# Nanobody variants against a phosphopantetheine-binding protein

## Starting design

The starting design is a nanobody (VHH) that rests its CDR1 and CDR3 loops against helices and adjoining loops of the target, a phosphopantetheine-binding protein. All structures and binding effects described here are computed predictions, not experimental observations.

Target sequence: MNSPWDPRFEALMRAALRLLEPDEPLLPDLPTTDYGLDSLAMVELLLGIEETYGIWIPDDVVEPGLFATPEMLWNTVAELCGSDSSSMT

Starting nanobody sequence: EVQLVESGGGLVQPGRSLTLSCAASGFPVRYNSVGWYRQAPGKQRELVAAIAGDRIEYADSVKGRFTISRDNAKNSIYLQMNSLRPEDTALYYCAKILNQYVDWEDVSNVDYWGQGTQVTVSS

Predicted starting complex, target first:
Amino acid sequence: MNSPWDPRFEALMRAALRLLEPDEPLLPDLPTTDYGLDSLAMVELLLGIEETYGIWIPDDVVEPGLFATPEMLWNTVAELCGSDSSSMT
Amino acid sequence: EVQLVESGGGLVQPGRSLTLSCAASGFPVRYNSVGWYRQAPGKQRELVAAIAGDRIEYADSVKGRFTISRDNAKNSIYLQMNSLRPEDTALYYCAKILNQYVDWEDVSNVDYWGQGTQVTVSS
């Protein structure tokens, strides 16, 4: 499976998705709530992301649909890490 | 590639003001932990001021005199230094800190350093 994200994000998602089997692919459009992502897991996932990627995720970024699929969450993480670094040529 | 380029240092008289600037590239300052550290001759590098999200931290020695700020459009951070004293003389470094959860006073938690800009406060 060719993932759009790096191995660190993969590990964080798999830790949060208790019902995803180790040999099961983490699909970009996987419905996370069907795989055990509850409210506590969402909080732990956000904190892990902030710690791992060194970013602060503003409350207004945490919209209801943010966690719906792995790709939606990853796209936001990637944007906060560096997609807005317009000072680069 | 993360780069941090400081400017604005110089020689000033006690009681005067100076503004340091740090142009960041490779990451958006808005969503990251960033700050200013300084190293006086013969001393260890120490935190001056840092900011991440809603958290701002100042060293006790500069509280009330120095102000850290960000300009997200220019991807830059600033240090406004008022009421300068001879003991503020140091090489000032812009820094990207690992994350908002580490101890910012512990310099081992700094991920990237700038080259530094010299501030000298002397009569």

Numbering is sequential along each chain and follows no antibody scheme. In CDR1, P28 lies against target C81 and G82, while Y31 forms a backbone-to-backbone hydrogen bond with target W56 and contacts P58 and L80. In CDR3, N99 hydrogen-bonds to the backbone of target E51, and Q100 and Y101 to target E50. Q100 also leans on target W56. Each candidate is made from, and compared with, the baseline, the best design up to that point.

## N32L

Binder N32, in CDR1, only grazes target G54, I55 and L80. With leucine in its place, predicted affinity is essentially unchanged, and the baseline stands. The leucine merely brushes target G54, so added hydrophobicity apparently brings little without close packing.

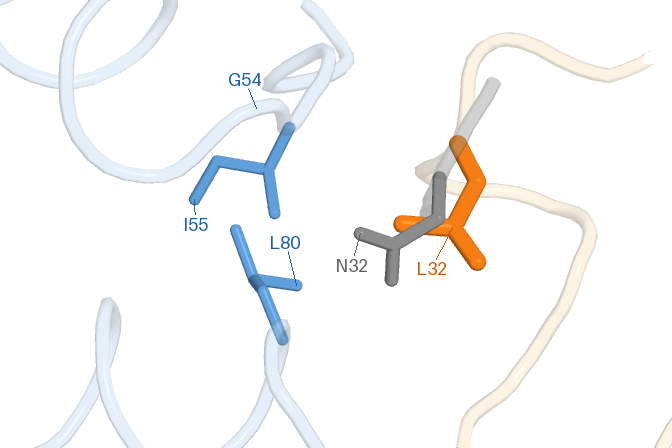
N32L beside target G54, I55 and L80, with the old side chain in gray, the new one in orange and target residues in blue. Dashes in these pictures mark polar contacts in a single prediction; the text goes by what most predictions agree on, which may be fewer bonds.

## R30K

This mutation exchanges one basic side chain for another at CDR1 residue R30, which lightly touches target W56. The modelled interaction stays about as strong, and arginine is retained. Lysine makes the same marginal contact, and binder P28 gains packing against target L80 without evident benefit.

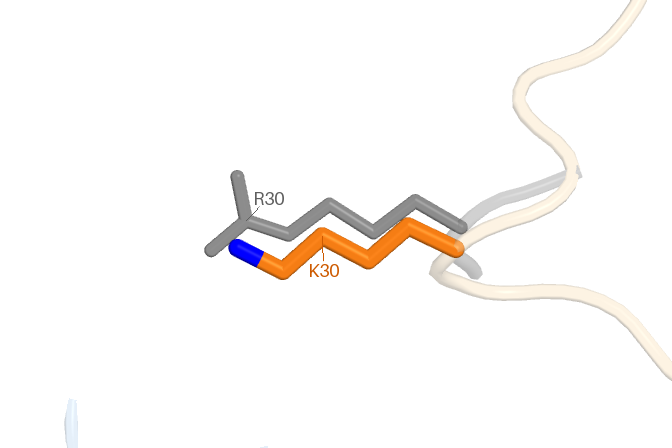
The R30K mutation in CDR1 of the binder.

## Y101M

Binder Y101, which hydrogen-bonds to target E50 and lies against E50 and E51, becomes methionine. Predicted affinity falls, and the mutation is dropped. The candidate cannot be placed reliably on the target, so any explanation is tentative, but methionine has neither tyrosine's ring nor its hydroxyl.

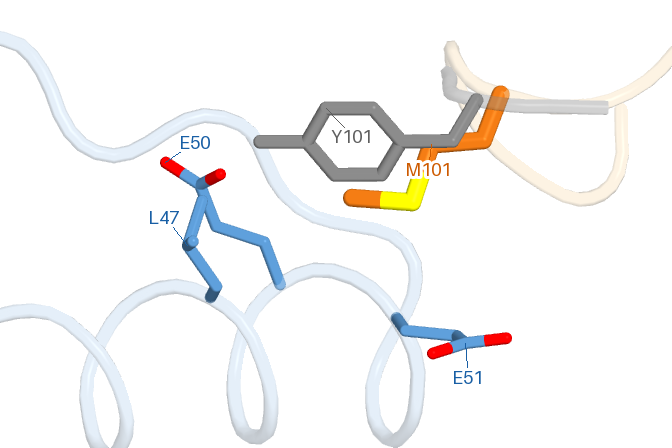
Y101M with target L47, E50 and E51.

## P28Q

Glutamine replaces the CDR1 proline that sits against target C81 and G82. The candidate is predicted to bind better and becomes the baseline. Q28 hydrogen-bonds to the backbone of target E79, near the end of a helix. Backbone carbonyls there often lack partners, so a side chain able to donate a hydrogen bond, as proline cannot, plausibly accounts for the gain.

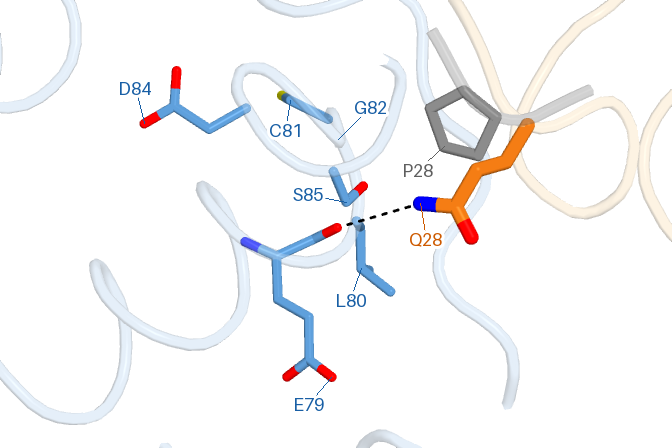
P28Q with target E79, L80, C81 and G82.

## Y31W

Binder Y31 pairs its backbone with that of target W56 and rests on P58 and L80. Enlarging it to tryptophan makes the modelled interaction much weaker, so tyrosine stays. No dependable bound arrangement emerges. The larger indole may fit this surface poorly, although there are no contacts to confirm it.

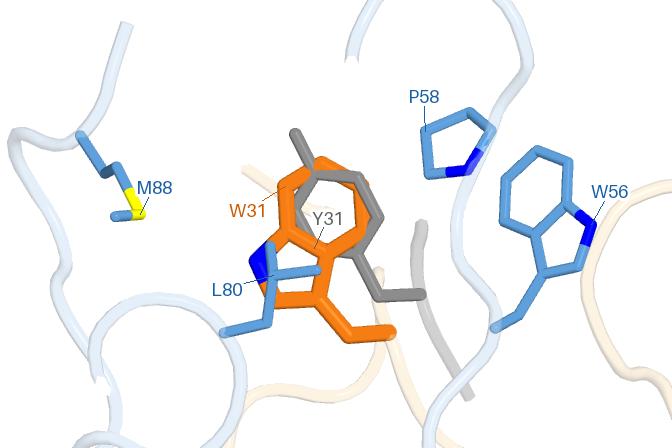
Y31W with target W56, P58, L80 and M88.

## N99Q

In the baseline, binder N99 hydrogen-bonds to the backbone of target E51 and contacts E51 and G54. Mutation to glutamine is expected to reduce affinity sharply and is not kept. The candidate's position on the target is uncertain. Since both residues carry an amide, length is the likely problem: an extra methylene could push that group past its backbone partner.

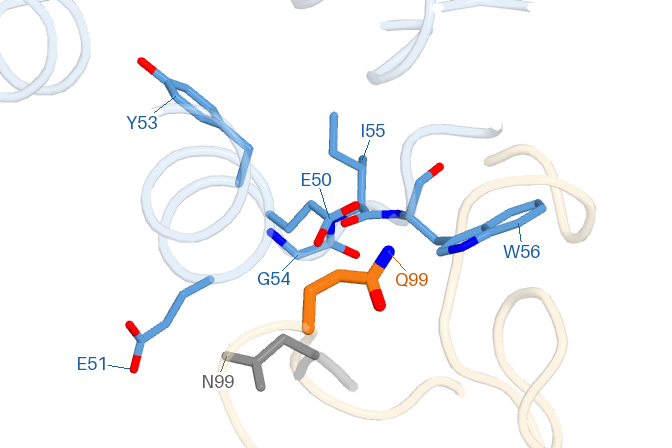
N99Q laid onto the baseline's pose, with target E50, E51, G54 and W56.

## N32F

Phenylalanine is placed at binder position 32, where asparagine skims target G54 and I55. Predicted affinity rises greatly, and N32F joins P28Q in the baseline. The ring packs against target G54, I55 and C81, while binder Q100 loses its packing on target W56. Glycine leaves the target backbone exposed, and a broad, flat ring can probably cover it and reach the nonpolar neighbours in a way leucine does not.

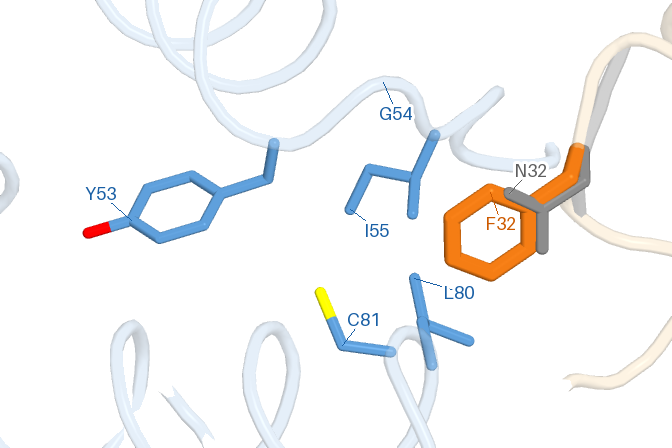
N32F with target Y53, G54, I55, L80 and C81.

## Y101K

Lysine replaces binder Y101, which contacts target E50 and E51 and hydrogen-bonds to the former. This candidate is predicted to bind much worse and is set aside. Despite the nearby acidic groups, K101 only brushes target L47 and E51, suggesting that positive charge cannot replace a well-seated ring. A new salt bridge between binder R30 and target D60 does not make up the loss.

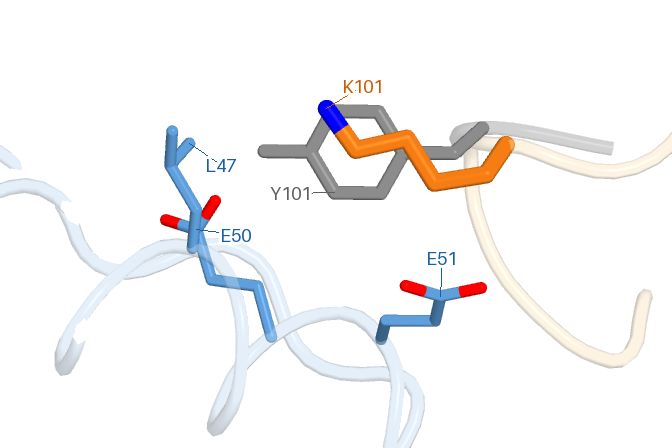
Y101K with target L47, E50 and E51.

## G53Y

Binder G53, in CDR2, makes glancing contact with target W56 and is mutated to tyrosine. The modelled interaction gets far weaker, and glycine remains. The tyrosine does pack against target W56, so the contacts do not explain the result. The loop may depend on a backbone conformation that suits glycine.

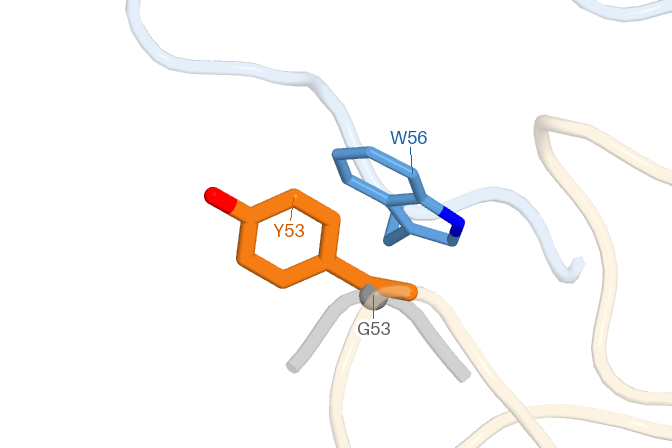
Binder mutation G53Y beside target W56.

## G53I

The same binder glycine, at the edge of target W56, becomes isoleucine. Predicted affinity falls steeply, leaving the baseline as it is, and no reliable binding geometry is found. Similar losses with an aromatic and a branched side chain suggest that this position needs glycine's small size or backbone freedom.

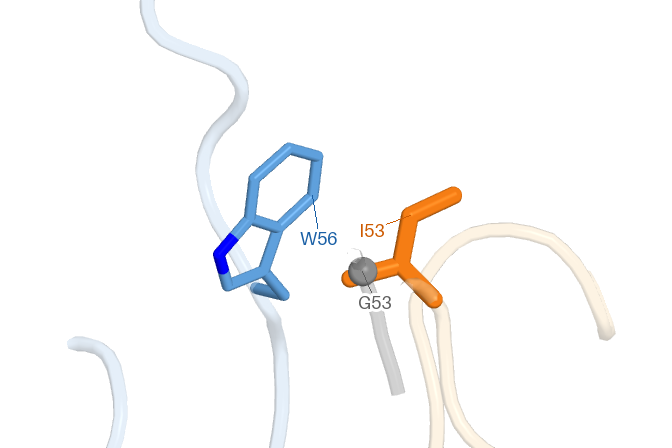
Binder mutation G53I beside target W56.

## Y31W alongside F32

Tryptophan again replaces binder Y31, the partner of target W56, P58 and L80, now with F32 next to it. The mutation is expected to reduce affinity and is not adopted. This time W31 keeps both the backbone hydrogen bond to target W56 and the packing on P58 and L80. The contacts therefore leave the loss unexplained, though ring shape may matter.

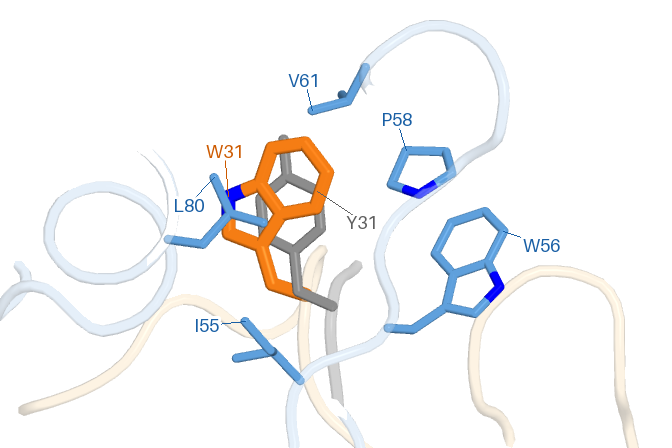
Y31W with target I55, W56, P58, V61 and L80.

## F32L

Binder F32, seated against target G54, I55 and C81, is changed to leucine. The candidate is predicted to bind far worse, so phenylalanine is kept. L32 loses target C81 and only grazes G54 and I55. Together with the neutral N32L result, this suggests that the site rewards the reach and flat face of the ring more than hydrophobicity alone.

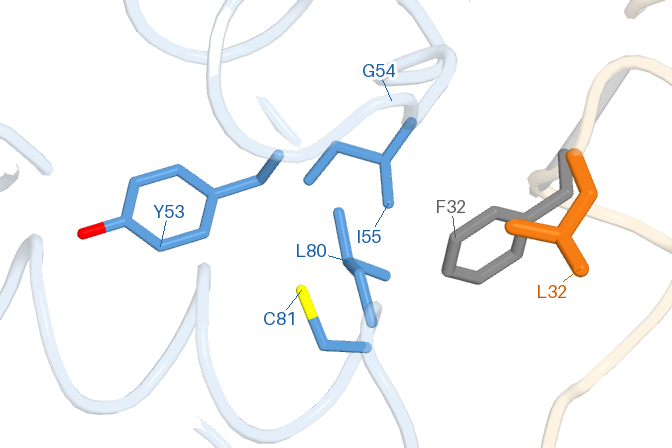
F32L with target Y53, G54, I55, L80 and C81.

## L98M

Methionine replaces CDR3 residue L98, which has only slight contact with target G54. Predicted affinity holds roughly level, and the baseline is unchanged. M98 is just as peripheral to target G54, which probably explains why the exchange matters so little.

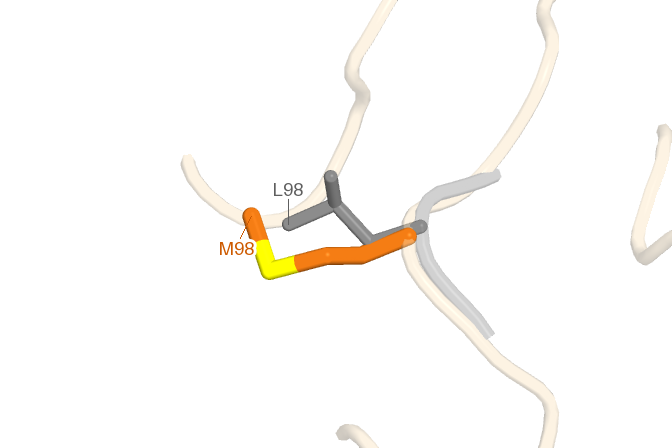
The L98M mutation in CDR3 of the binder.

## Y101W

This mutation puts a larger aromatic ring in place of binder Y101, which lies on target E50 and E51 and hydrogen-bonds to E50. The modelled interaction becomes much weaker, and the candidate is discarded. W101 packs against target L47 and E51 but no longer engages E50. Aromaticity alone seems insufficient, perhaps because the indole NH cannot take the place of tyrosine's hydroxyl.

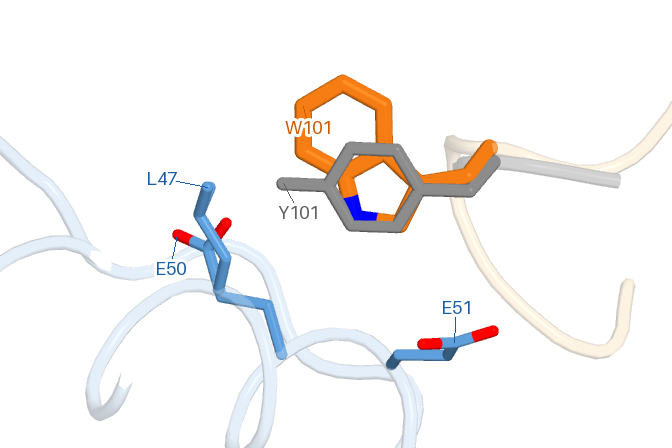
Y101W with target L47, E50 and E51.

## L98T

Binder L98, on the fringe of target G54, becomes the smaller, polar threonine. No appreciable change in affinity is expected, and leucine stays. T98 retains the faint contact with target G54, consistent with a side chain that contributes little to the interface.

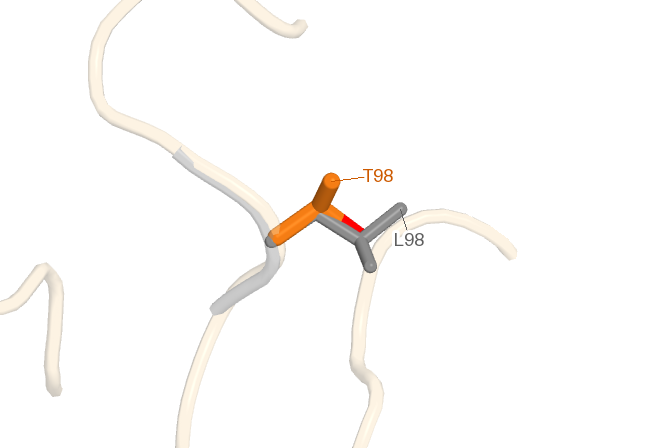
The L98T mutation in CDR3 of the binder.

## A52V

CDR2 residue A52 has no persistent contact with the target. Mutating it to valine is expected to enhance affinity, and the change enters the baseline alongside P28Q and N32F. V52 packs against target W56. Its extra methyl groups probably close a gap to the indole and bury nonpolar surface, while the adjacent binder G53 is left intact.

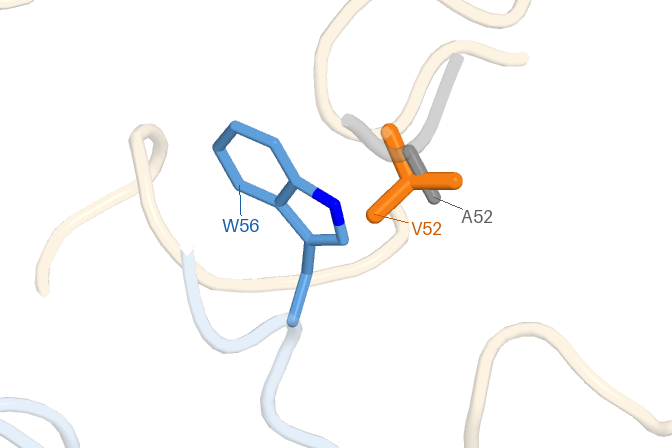
A52V beside target W56.

## Y101T

Binder Y101 now contacts target L47 as well as E50 and E51, and still hydrogen-bonds to E50. With threonine here, predicted affinity falls sharply, and the mutation is rejected. T101 scarcely reaches target E51, so its hydroxyl is probably held on too short a side chain. Binder R30 again forms a salt bridge with target D60, without offsetting the loss.

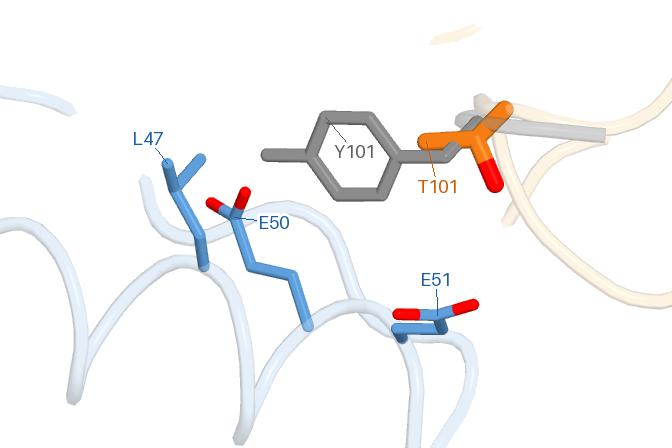
Y101T with target L47, E50 and E51.

## Y101R

Arginine replaces the same binder tyrosine in its seat on target L47, E50 and E51. The candidate is predicted to bind worse, and Y101 is retained. R101 hydrogen-bonds to the backbone of target L47, packs against L47 and E51, and forms a salt bridge with E51. Binder R30 also pairs with target D60. The interaction with target E50 is missing, however, and exposed ion pairs, which are costly to desolvate, may not repay it.

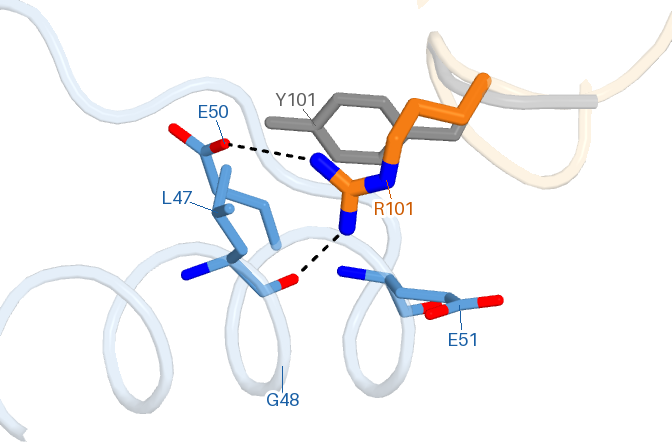
Y101R with target L47, G48, E50 and E51.

## Y31T

Threonine replaces binder Y31, which is backbone-bonded to target W56 and covers P58 and L80. The modelled interaction gets weaker, so the baseline keeps tyrosine. T31 preserves the bond to target W56 and adds a hydrogen bond to the backbone of target L80, but the packing on P58 and L80 disappears. That nonpolar contact appears to be worth more than the new polar one.

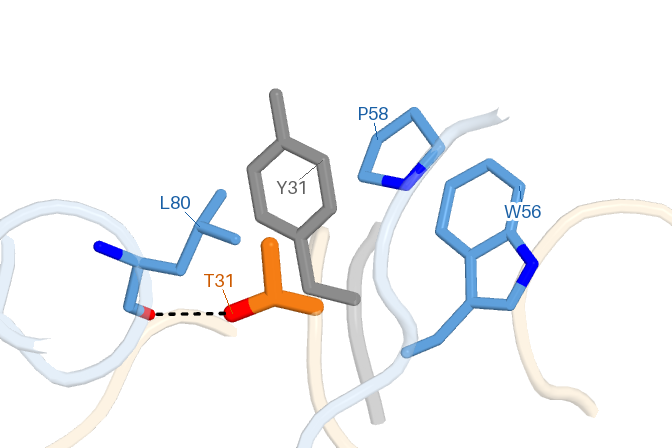
Y31T with target W56, P58 and L80.

## The design with P28Q, N32F and A52V

The best design of the series carries P28Q, N32F and A52V. It is predicted to bind far better than the starting nanobody, and its interface is modelled with confidence.

Final nanobody sequence: EVQLVESGGGLVQPGRSLTLSCAASGFQVRYFSVGWYRQAPGKQRELVAAIVGDRIEYADSVKGRFTISRDNAKNSIYLQMNSLRPEDTALYYCAKILNQYVDWEDVSNVDYWGQGTQVTVSS

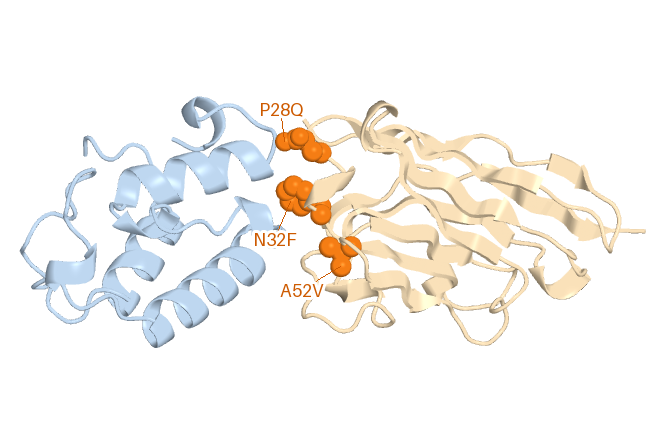
The whole final complex, with the target in pale blue, the binder in pale orange and the side chains that differ from the start as orange spheres.

## What the predictions favor

The predictions favor close nonpolar packing around the target loop from G54 to P58 and the nearby L80 and C81. Binder position 32 does best with phenylalanine over target G54, I55 and C81, position 31 with tyrosine on P58 and L80, and position 52 with valine against W56.

Neutral polar groups of suitable reach complete the interface. Binder Q28 and N99 hydrogen-bond to the target backbone at E79 and E51 respectively, and binder Q100, which is not varied here, bonds to target E50. At binder position 101, tyrosine combines packing on the target helix with a hydrogen bond to E50, and methionine, lysine, tryptophan, threonine and arginine all lower predicted affinity.

The predictions also argue against lengthening binder N99, placing bulky residues at binder G53, or using leucine at position 32 and tryptophan or threonine at position 31. Binder positions 30 and 98 tolerate the mutations tested but gain nothing from them. Although the target surface is acidic, the modelled interface rewards side-chain fit more than added positive charge.